# Antibody contacts at the active site of a glutaredoxin

The active-site face of this glutaredoxin from Pseudomonadota mixes exposed nonpolar side chains and two cysteines with backbone groups and positive charges. An antibody Fv has to cover the greasy parts while leaving the polar groups either paired or in water.

Target sequence: MKSVEIYTSPLCGFCHAAKRLLKQKGVEFSEVNVLTNPGRKQEMIQRANGGYTVPQIFIGETHVGGCDELYALEQAGKLDPLLAA

Starting Fv: VH: QVQLVQSGAEVKKPGASVKVSCKASGYTFTYEDMHWVRQAPGQGLEWMGYINADNGATKYHQNFKDRVTMTRDTSISTAYMELSRLRSDDTAVYYCARLEDAKSPSYIFLYWGQGTTVTVSS VL: DIVMSQSPSSLSASVGDRVTITCKSSQSLYNSFFELYELAWYQQKPGKSPKLLIYWADIRLSGVPDRFSGSGSGTDFTLTISSLQPEDFATYYCQQTLPNGTFGQGTKLEIK

Predicted complex (target, then binder):
Amino acid sequence: MKSVEIYTSPLCGFCHAAKRLLKQKGVEFSEVNVLTNPGRKQEMIQRANGGYTVPQIFIGETHVGGCDELYALEQAGKLDPLLAA
Amino acid sequence: QVQLVQSGAEVKKPGASVKVSCKASGYTFTYEDMHWVRQAPGQGLEWMGYINADNGATKYHQNFKDRVTMTRDTSISTAYMELSRLRSDDTAVYYCARLEDAKSPSYIFLYWGQGTTVTVSS
Amino acid sequence: DIVMSQSPSSLSASVGDRVTITCKSSQSLYNSFFELYELAWYQQKPGKSPKLLIYWADIRLSGVPDRFSGSGSGTDFTLTISSLQPEDFATYYCQQTLPNGTFGQGTKLEIK
């Protein structure tokens, strides 16, 4: 199973929705709260190639993007294969 | 840390205009929207509108749309709210406020300026 | 605009009391996409800007004392302070957090 990392903030509705999908998949993920860890926001932006909004989701080395991109992978049946590798 | 520092108190006559500034620091100014909320003496809070700091697009509450203009200057990380044709019932404290994240569809104001008192009297 | 009504408009209480403030909206605040209620509570002390306490009806912002709790659903919401402290003397506002972000008219909490 690939490691899953999600950058979030507490008041982020899209972060809530993304975490809900990952939990429904039974996926353990690490969460980086960019509000309480300001230095980790700069890390997120660099890893997300300039993406400065939350959520930002990484599965292994793959930058999935945000909530919309995660749900698009699920709707296309591509999320499970990405997690399994 | 995010800070929103507003311009000082203003006293205006009816019919005049006022322009309140809000200087932002501790974050990349163009990444977030700036909202404005006012509070008349002894009254509740009233949302006025917002400006997208990146492209300057605005959304105004219907009660203000014919008198309010919101602008920003990205070179000095400052947002402005101008209210024209002032009346005595525009006497209020005016706040700039920011969401946690511009992409949030929820209008939850995590960061607030200190407020600018505008008094409109003859 | 969604109308937000708070009650009571003011109340007096003693240190240690349990205090309940209610908030009603003119329509449901349920957000079915996020599966949450779009309701926030703020505290405002005289001469100060508002301070966020509770969001999504029942989630306490980090750093807010656990004596503050939010509850409710649909159109009916409650802020509870379980054991009132001297520093809780303030005005409290509910806010619907859908676009336009309408606030209640406030509840002034005075210490007896």

Binder residues carry H: for the heavy chain or L: for the light chain, and target residues have no prefix. Numbering runs sequentially along each chain and follows no antibody scheme. All structures and effects on binding are computed, not measured. Each variant is made from the current lead, initially the starting Fv, and compared with it.

## CDR-L1 and other starting contacts

The first variant combines L: phenylalanine 34 to glutamate with L: tyrosine 55 to glutamate, and it scores far below the current lead. In the lead, L:Phe34 rests against Gly13 and Phe14 while making backbone hydrogen bonds to His16 and Arg20. The framework residue L:Tyr55 covers Pro10 and Leu11 and hydrogen-bonds to the Pro10 backbone. The variant cannot be placed reliably on the target. Carboxylates probably suit these nonpolar surfaces poorly, though the two effects are not separated here.

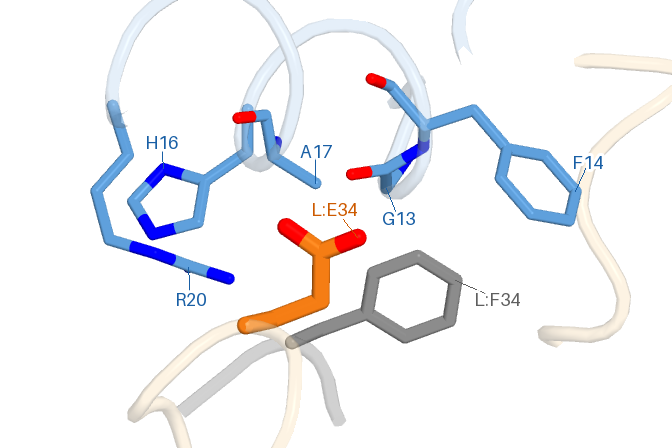
L: phenylalanine 34 to glutamate, overlaid on the earlier pose, with the old side chain gray, the new one orange, and target Gly13, Phe14, His16, Ala17 and Arg20 blue. Here and below, any dashes link polar atoms that lie close in one sampled model; the description keeps to bonds found in a majority of the models.

Changing L: phenylalanine 34 to tryptophan is expected to give a weaker binder. No dependable binding geometry emerges, but the larger ring may be hard to fit where phenylalanine meets Gly13 and Phe14.

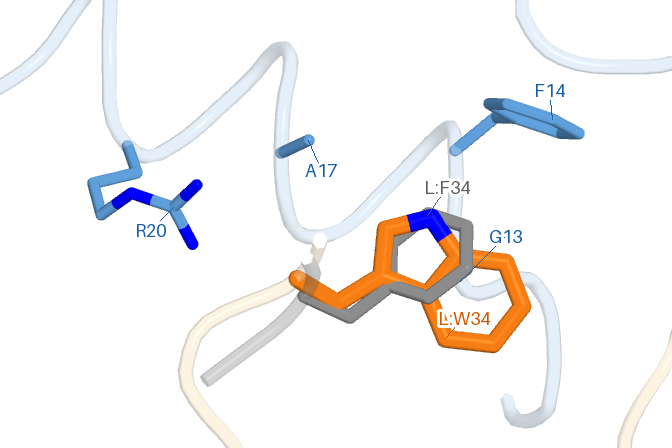
L: phenylalanine 34 to tryptophan beside Gly13, Phe14, Ala17 and Arg20.

The pairing of H: tyrosine 31 to lysine and L: glutamate 35 to glutamine is disfavored by the calculation. In the lead, H:Tyr31 lies against Tyr52 and L:Glu35 against Arg20. The variant's placement is uncertain, and the cost could come from losing an aromatic contact, a negative charge beside arginine, or both.

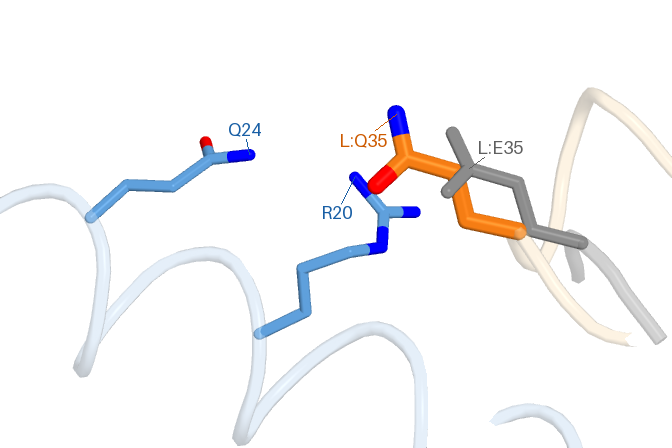
L: glutamate 35 to glutamine near Arg20 and Gln24.

On its own, L: tyrosine 55 to glutamate scores below the current lead. The model settles on no trustworthy complex. Glutamate lacks both the ring that covers Pro10 and Leu11 and the hydroxyl that donates to the Pro10 backbone, which plausibly explains the drop.

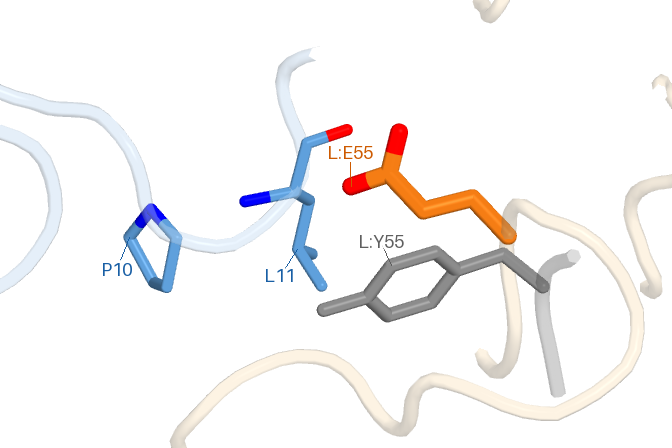
L: tyrosine 55 to glutamate next to Pro10 and Leu11.

With H: leucine 110 to methionine and L: phenylalanine 34 to methionine, the Fv is expected to be a stronger binder. H:Met110, in CDR-H3, keeps the contact with Leu35 and also reaches Leu11. L:Met34 preserves the packing and backbone hydrogen bonds of the phenylalanine, while its neighbor L:Phe33 gains Ala17, Cys67 and Tyr71. Flexible nonpolar side chains may let the loops settle more closely. Both replacements are carried forward.

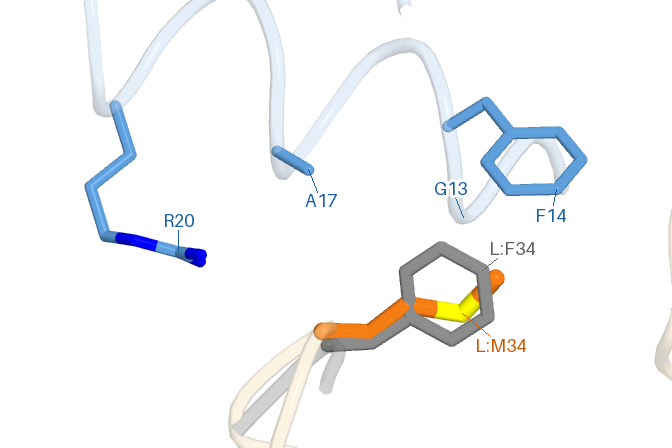
L: phenylalanine 34 to methionine with Gly13, Phe14, Ala17 and Arg20.

Reverting L: methionine 34 to phenylalanine makes the design less likely to bind, by the model. Methionine sits on Gly13 and Phe14, whereas the revertant has no well-defined pose. Because H:Met110 is still present, this comparison shows that L:Met34 contributes in its own right, and it stays.

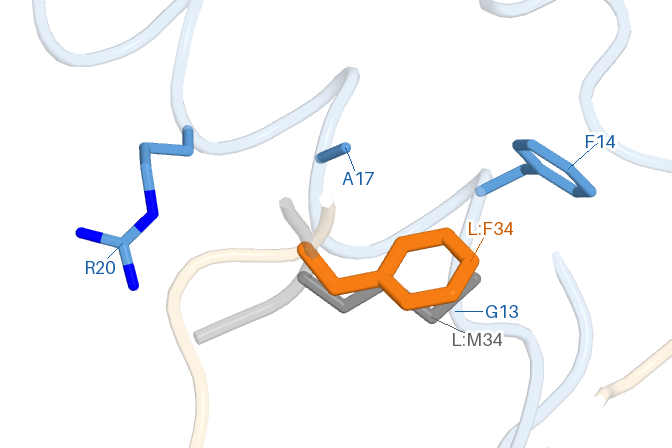
L: methionine 34 to phenylalanine beside Gly13, Phe14, Ala17 and Arg20.

## The heavy-chain loops at Lys41 and Leu11

The replacement of H: tyrosine 31's neighbor, H: glutamate 32 to tyrosine, is favored by the calculation. This CDR-H1 position trades a salt bridge with Lys41 for a hydrogen bond to it. CDR-H3 contacts shift too: H:Glu100 gains Leu35, H:Asp101 gains Cys12 and H:Ala102 gains Tyr52, while packing is lost between H:Glu100 and Ser9 and between H:Met110 and Leu11. Exposed salt bridges often contribute little, so the revised packing may outweigh the lost charge pair. This variant becomes the current lead.

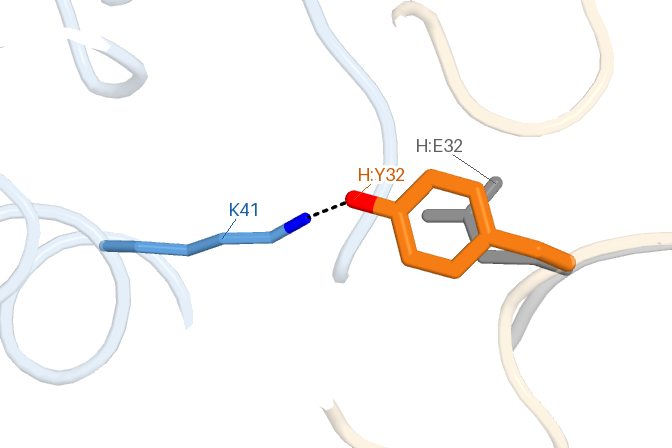
H: glutamate 32 to tyrosine facing Lys41.

Changing H: aspartate 101 to tyrosine scores about level with the current lead. Aspartate touches only Cys12, and the ring adds Ser9, Leu11 and Val54. The contacts do not explain why this wider coverage brings no benefit, and the replacement is not kept.

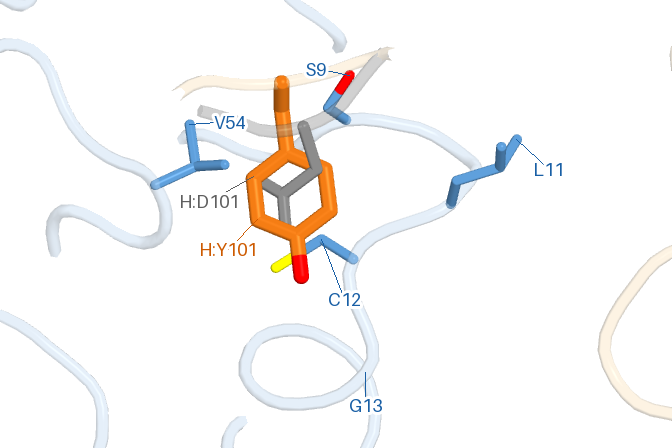
H: aspartate 101 to tyrosine among Ser9, Leu11, Cys12, Gly13 and Val54.

A variant carrying H: tyrosine 32 to tryptophan and H: glutamate 100 to isoleucine is expected to be a much weaker binder. In the lead, H:Tyr32 hydrogen-bonds to Lys41, and H:Glu100 hydrogen-bonds to Ser9 and the Leu11 backbone while lying against Leu11 and Leu35. Neither new side chain has an oxygen to accept such bonds. That is a likely cause, but without a reliable pose, and with both changed at once, the blame cannot be divided.

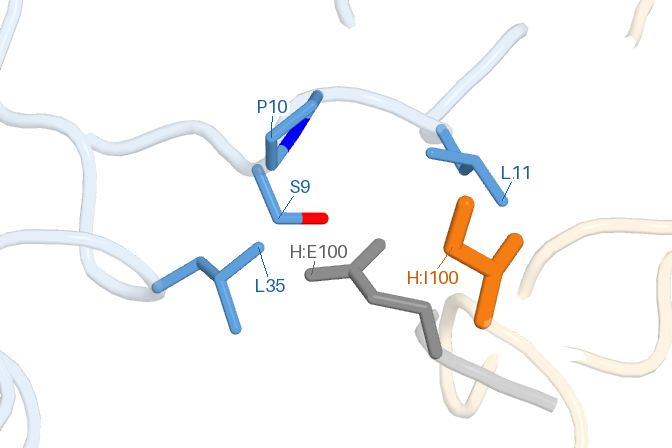
H: glutamate 100 to isoleucine, overlaid on the earlier pose, with Ser9, Pro10, Leu11 and Leu35.

The single replacement H: glutamate 100 to tyrosine scores below the current lead. The ring contacts Ser9, Pro10, Leu11 and Leu35 but makes neither of the glutamate's hydrogen bonds. H:Asp101 picks up a bond to Ser9, and L:Met34 loses its backbone bond to Arg20. Extra packing seems not to make up for the carboxylate's polar fit.

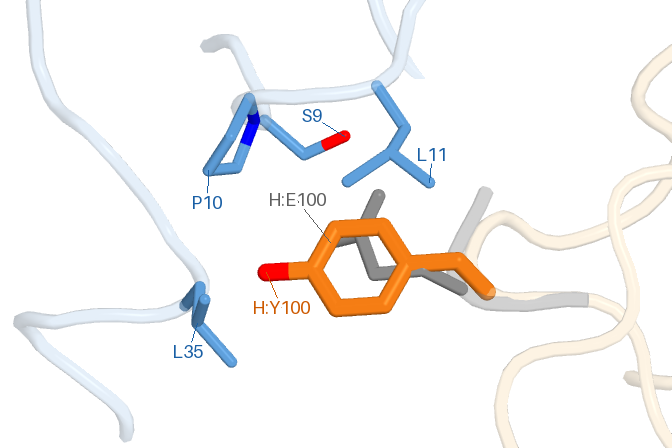
H: glutamate 100 to tyrosine near Ser9, Pro10, Leu11 and Leu35.

## The light chain along the target helices

Together, L: phenylalanine 33 to tyrosine and L: leucine 61 to phenylalanine are disfavored by the calculation. L:Tyr33 keeps Phe14, Cys67 and the backbone bond to Arg20, and it adds a hydrogen bond to Asp68, but it gives up Ala17 and Tyr71. In CDR-L2, L:Phe61 presses on Leu11, which the leucine only grazes. The hydroxyl may draw ring 33 out of its nonpolar seat, although neither replacement is tested alone.

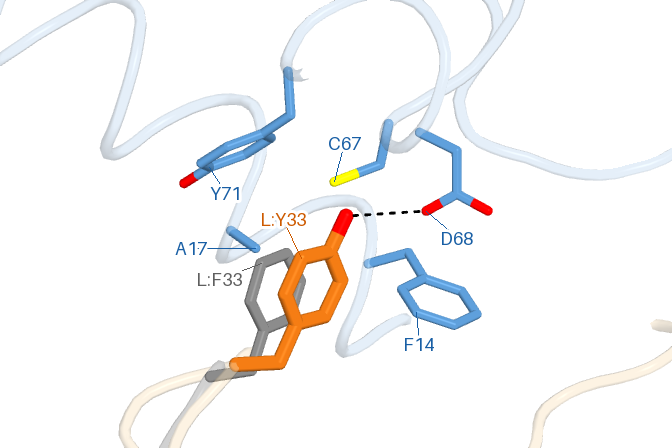
L: phenylalanine 33 to tyrosine with Phe14, Ala17, Cys67, Asp68 and Tyr71.

Shortening L: leucine 36 to valine leaves the design far less likely to bind, by the model. Leucine only brushes Gly13 and His16. Valine retains a faint contact with His16, and L:Met34 comes away from Phe14. These small changes hardly account for so large a drop, so the leucine may support the shape of CDR-L1.

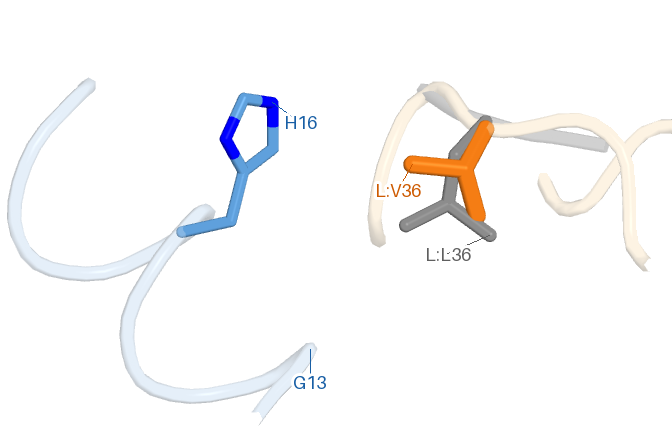
L: leucine 36 to valine next to Gly13 and His16.

## Around Cys12, Phe14 and Tyr52

The variant with H: aspartate 101 to valine scores above the current lead. Valine keeps the contact with Cys12 and adds Leu11. A compact nonpolar group probably suits this spot better than a charge that must shed water. Since tyrosine brings no gain here, size or shape appears to matter too. H:Val101 is carried forward.

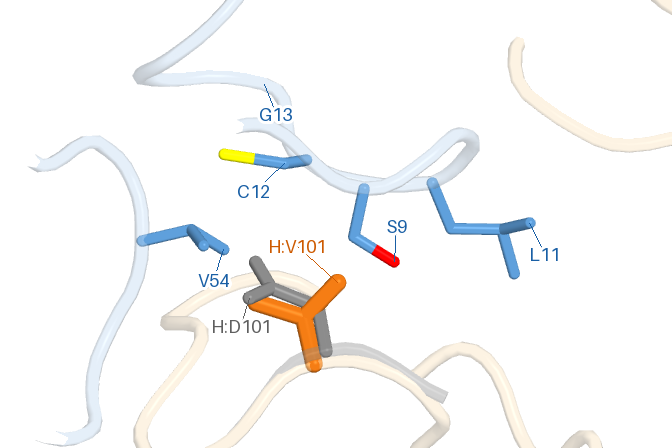
H: aspartate 101 to valine among Ser9, Leu11, Cys12, Gly13 and Val54.

A weaker binder is expected from L: phenylalanine 33 to serine. The ring spans Phe14, Ala17, Cys67 and Tyr71, and the backbone bonds to Arg20, whereas serine scarcely reaches Ala17 and Arg20. Uncovering this nonpolar patch is the likely cost.

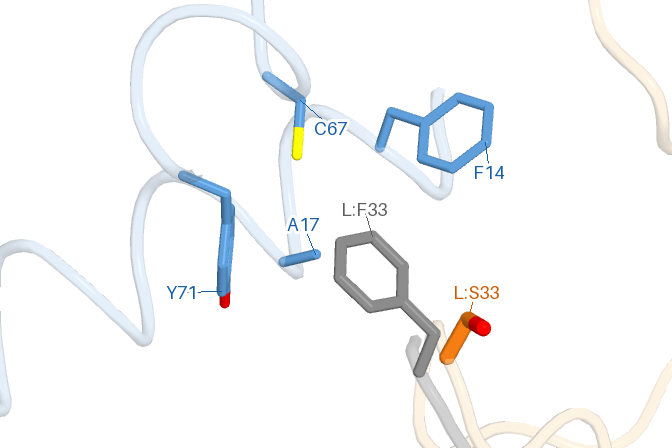
L: phenylalanine 33 to serine with Phe14, Ala17, Cys67 and Tyr71.

The calculation is roughly indifferent to H: lysine 103 to leucine. Both side chains lie against Tyr52 and Thr53, which suggests that this CDR-H3 contact does not depend on charge. Elsewhere, L:Trp56 loses its packing against Leu11 and Cys12. The lysine stays.

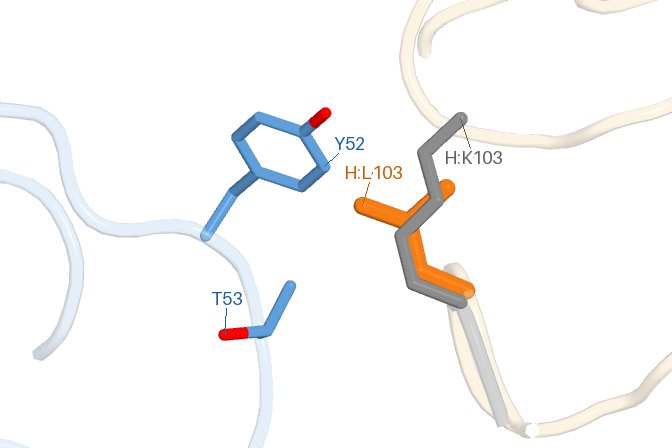
H: lysine 103 to leucine beside Tyr52 and Thr53.

## The whole interface

The best design overall carries H:Tyr32, H:Val101, H:Met110 and L:Met34. It scores far above the starting Fv, and its interface is predicted with confidence.

Final Fv: VH: QVQLVQSGAEVKKPGASVKVSCKASGYTFTYYDMHWVRQAPGQGLEWMGYINADNGATKYHQNFKDRVTMTRDTSISTAYMELSRLRSDDTAVYYCARLEVAKSPSYIFMYWGQGTTVTVSS VL: DIVMSQSPSSLSASVGDRVTITCKSSQSLYNSFMELYELAWYQQKPGKSPKLLIYWADIRLSGVPDRFSGSGSGTDFTLTISSLQPEDFATYYCQQTLPNGTFGQGTKLEIK

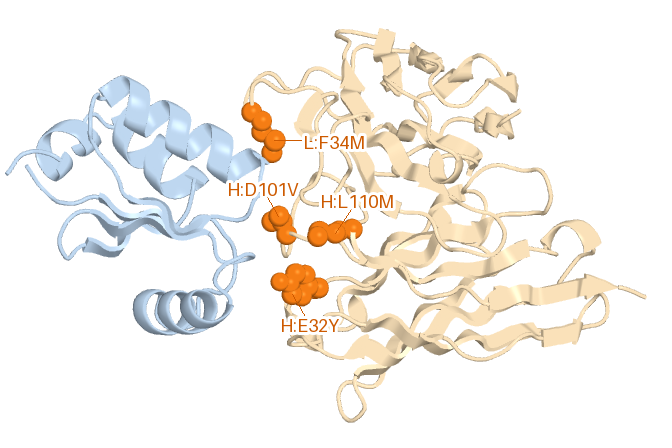
The final complex, with the target pale blue, the binder pale orange and the side chains that differ from the start as orange spheres.

The predictions favor nonpolar cover from Pro10 to Phe14, with side chains sized to each spot. L:Tyr55, L:Trp56, H:Ile108 and a compact H:Val101 surround Leu11. A flexible L:Met34 lies over Gly13 and Phe14, and the plain ring of L:Phe33 extends to Ala17, Cys67 and Tyr71.

The favored polar partners are H:Glu100 for Ser9, H:Tyr32 for Lys41, L:Glu35 for Arg20, and the CDR-L1 backbone for His16 and Arg20. H:Tyr31 and H:Lys103 cover Tyr52, with leucine tolerated in place of the lysine. The separate value of H:Met110 is unresolved.

The predictions argue against aromatic bulk in place of L:Met34, glutamate in place of L:Tyr55, a small polar residue in place of L:Phe33, and trading the H:Glu100 carboxylate for more packing. They also favor keeping L:Leu36, however little of the target it touches.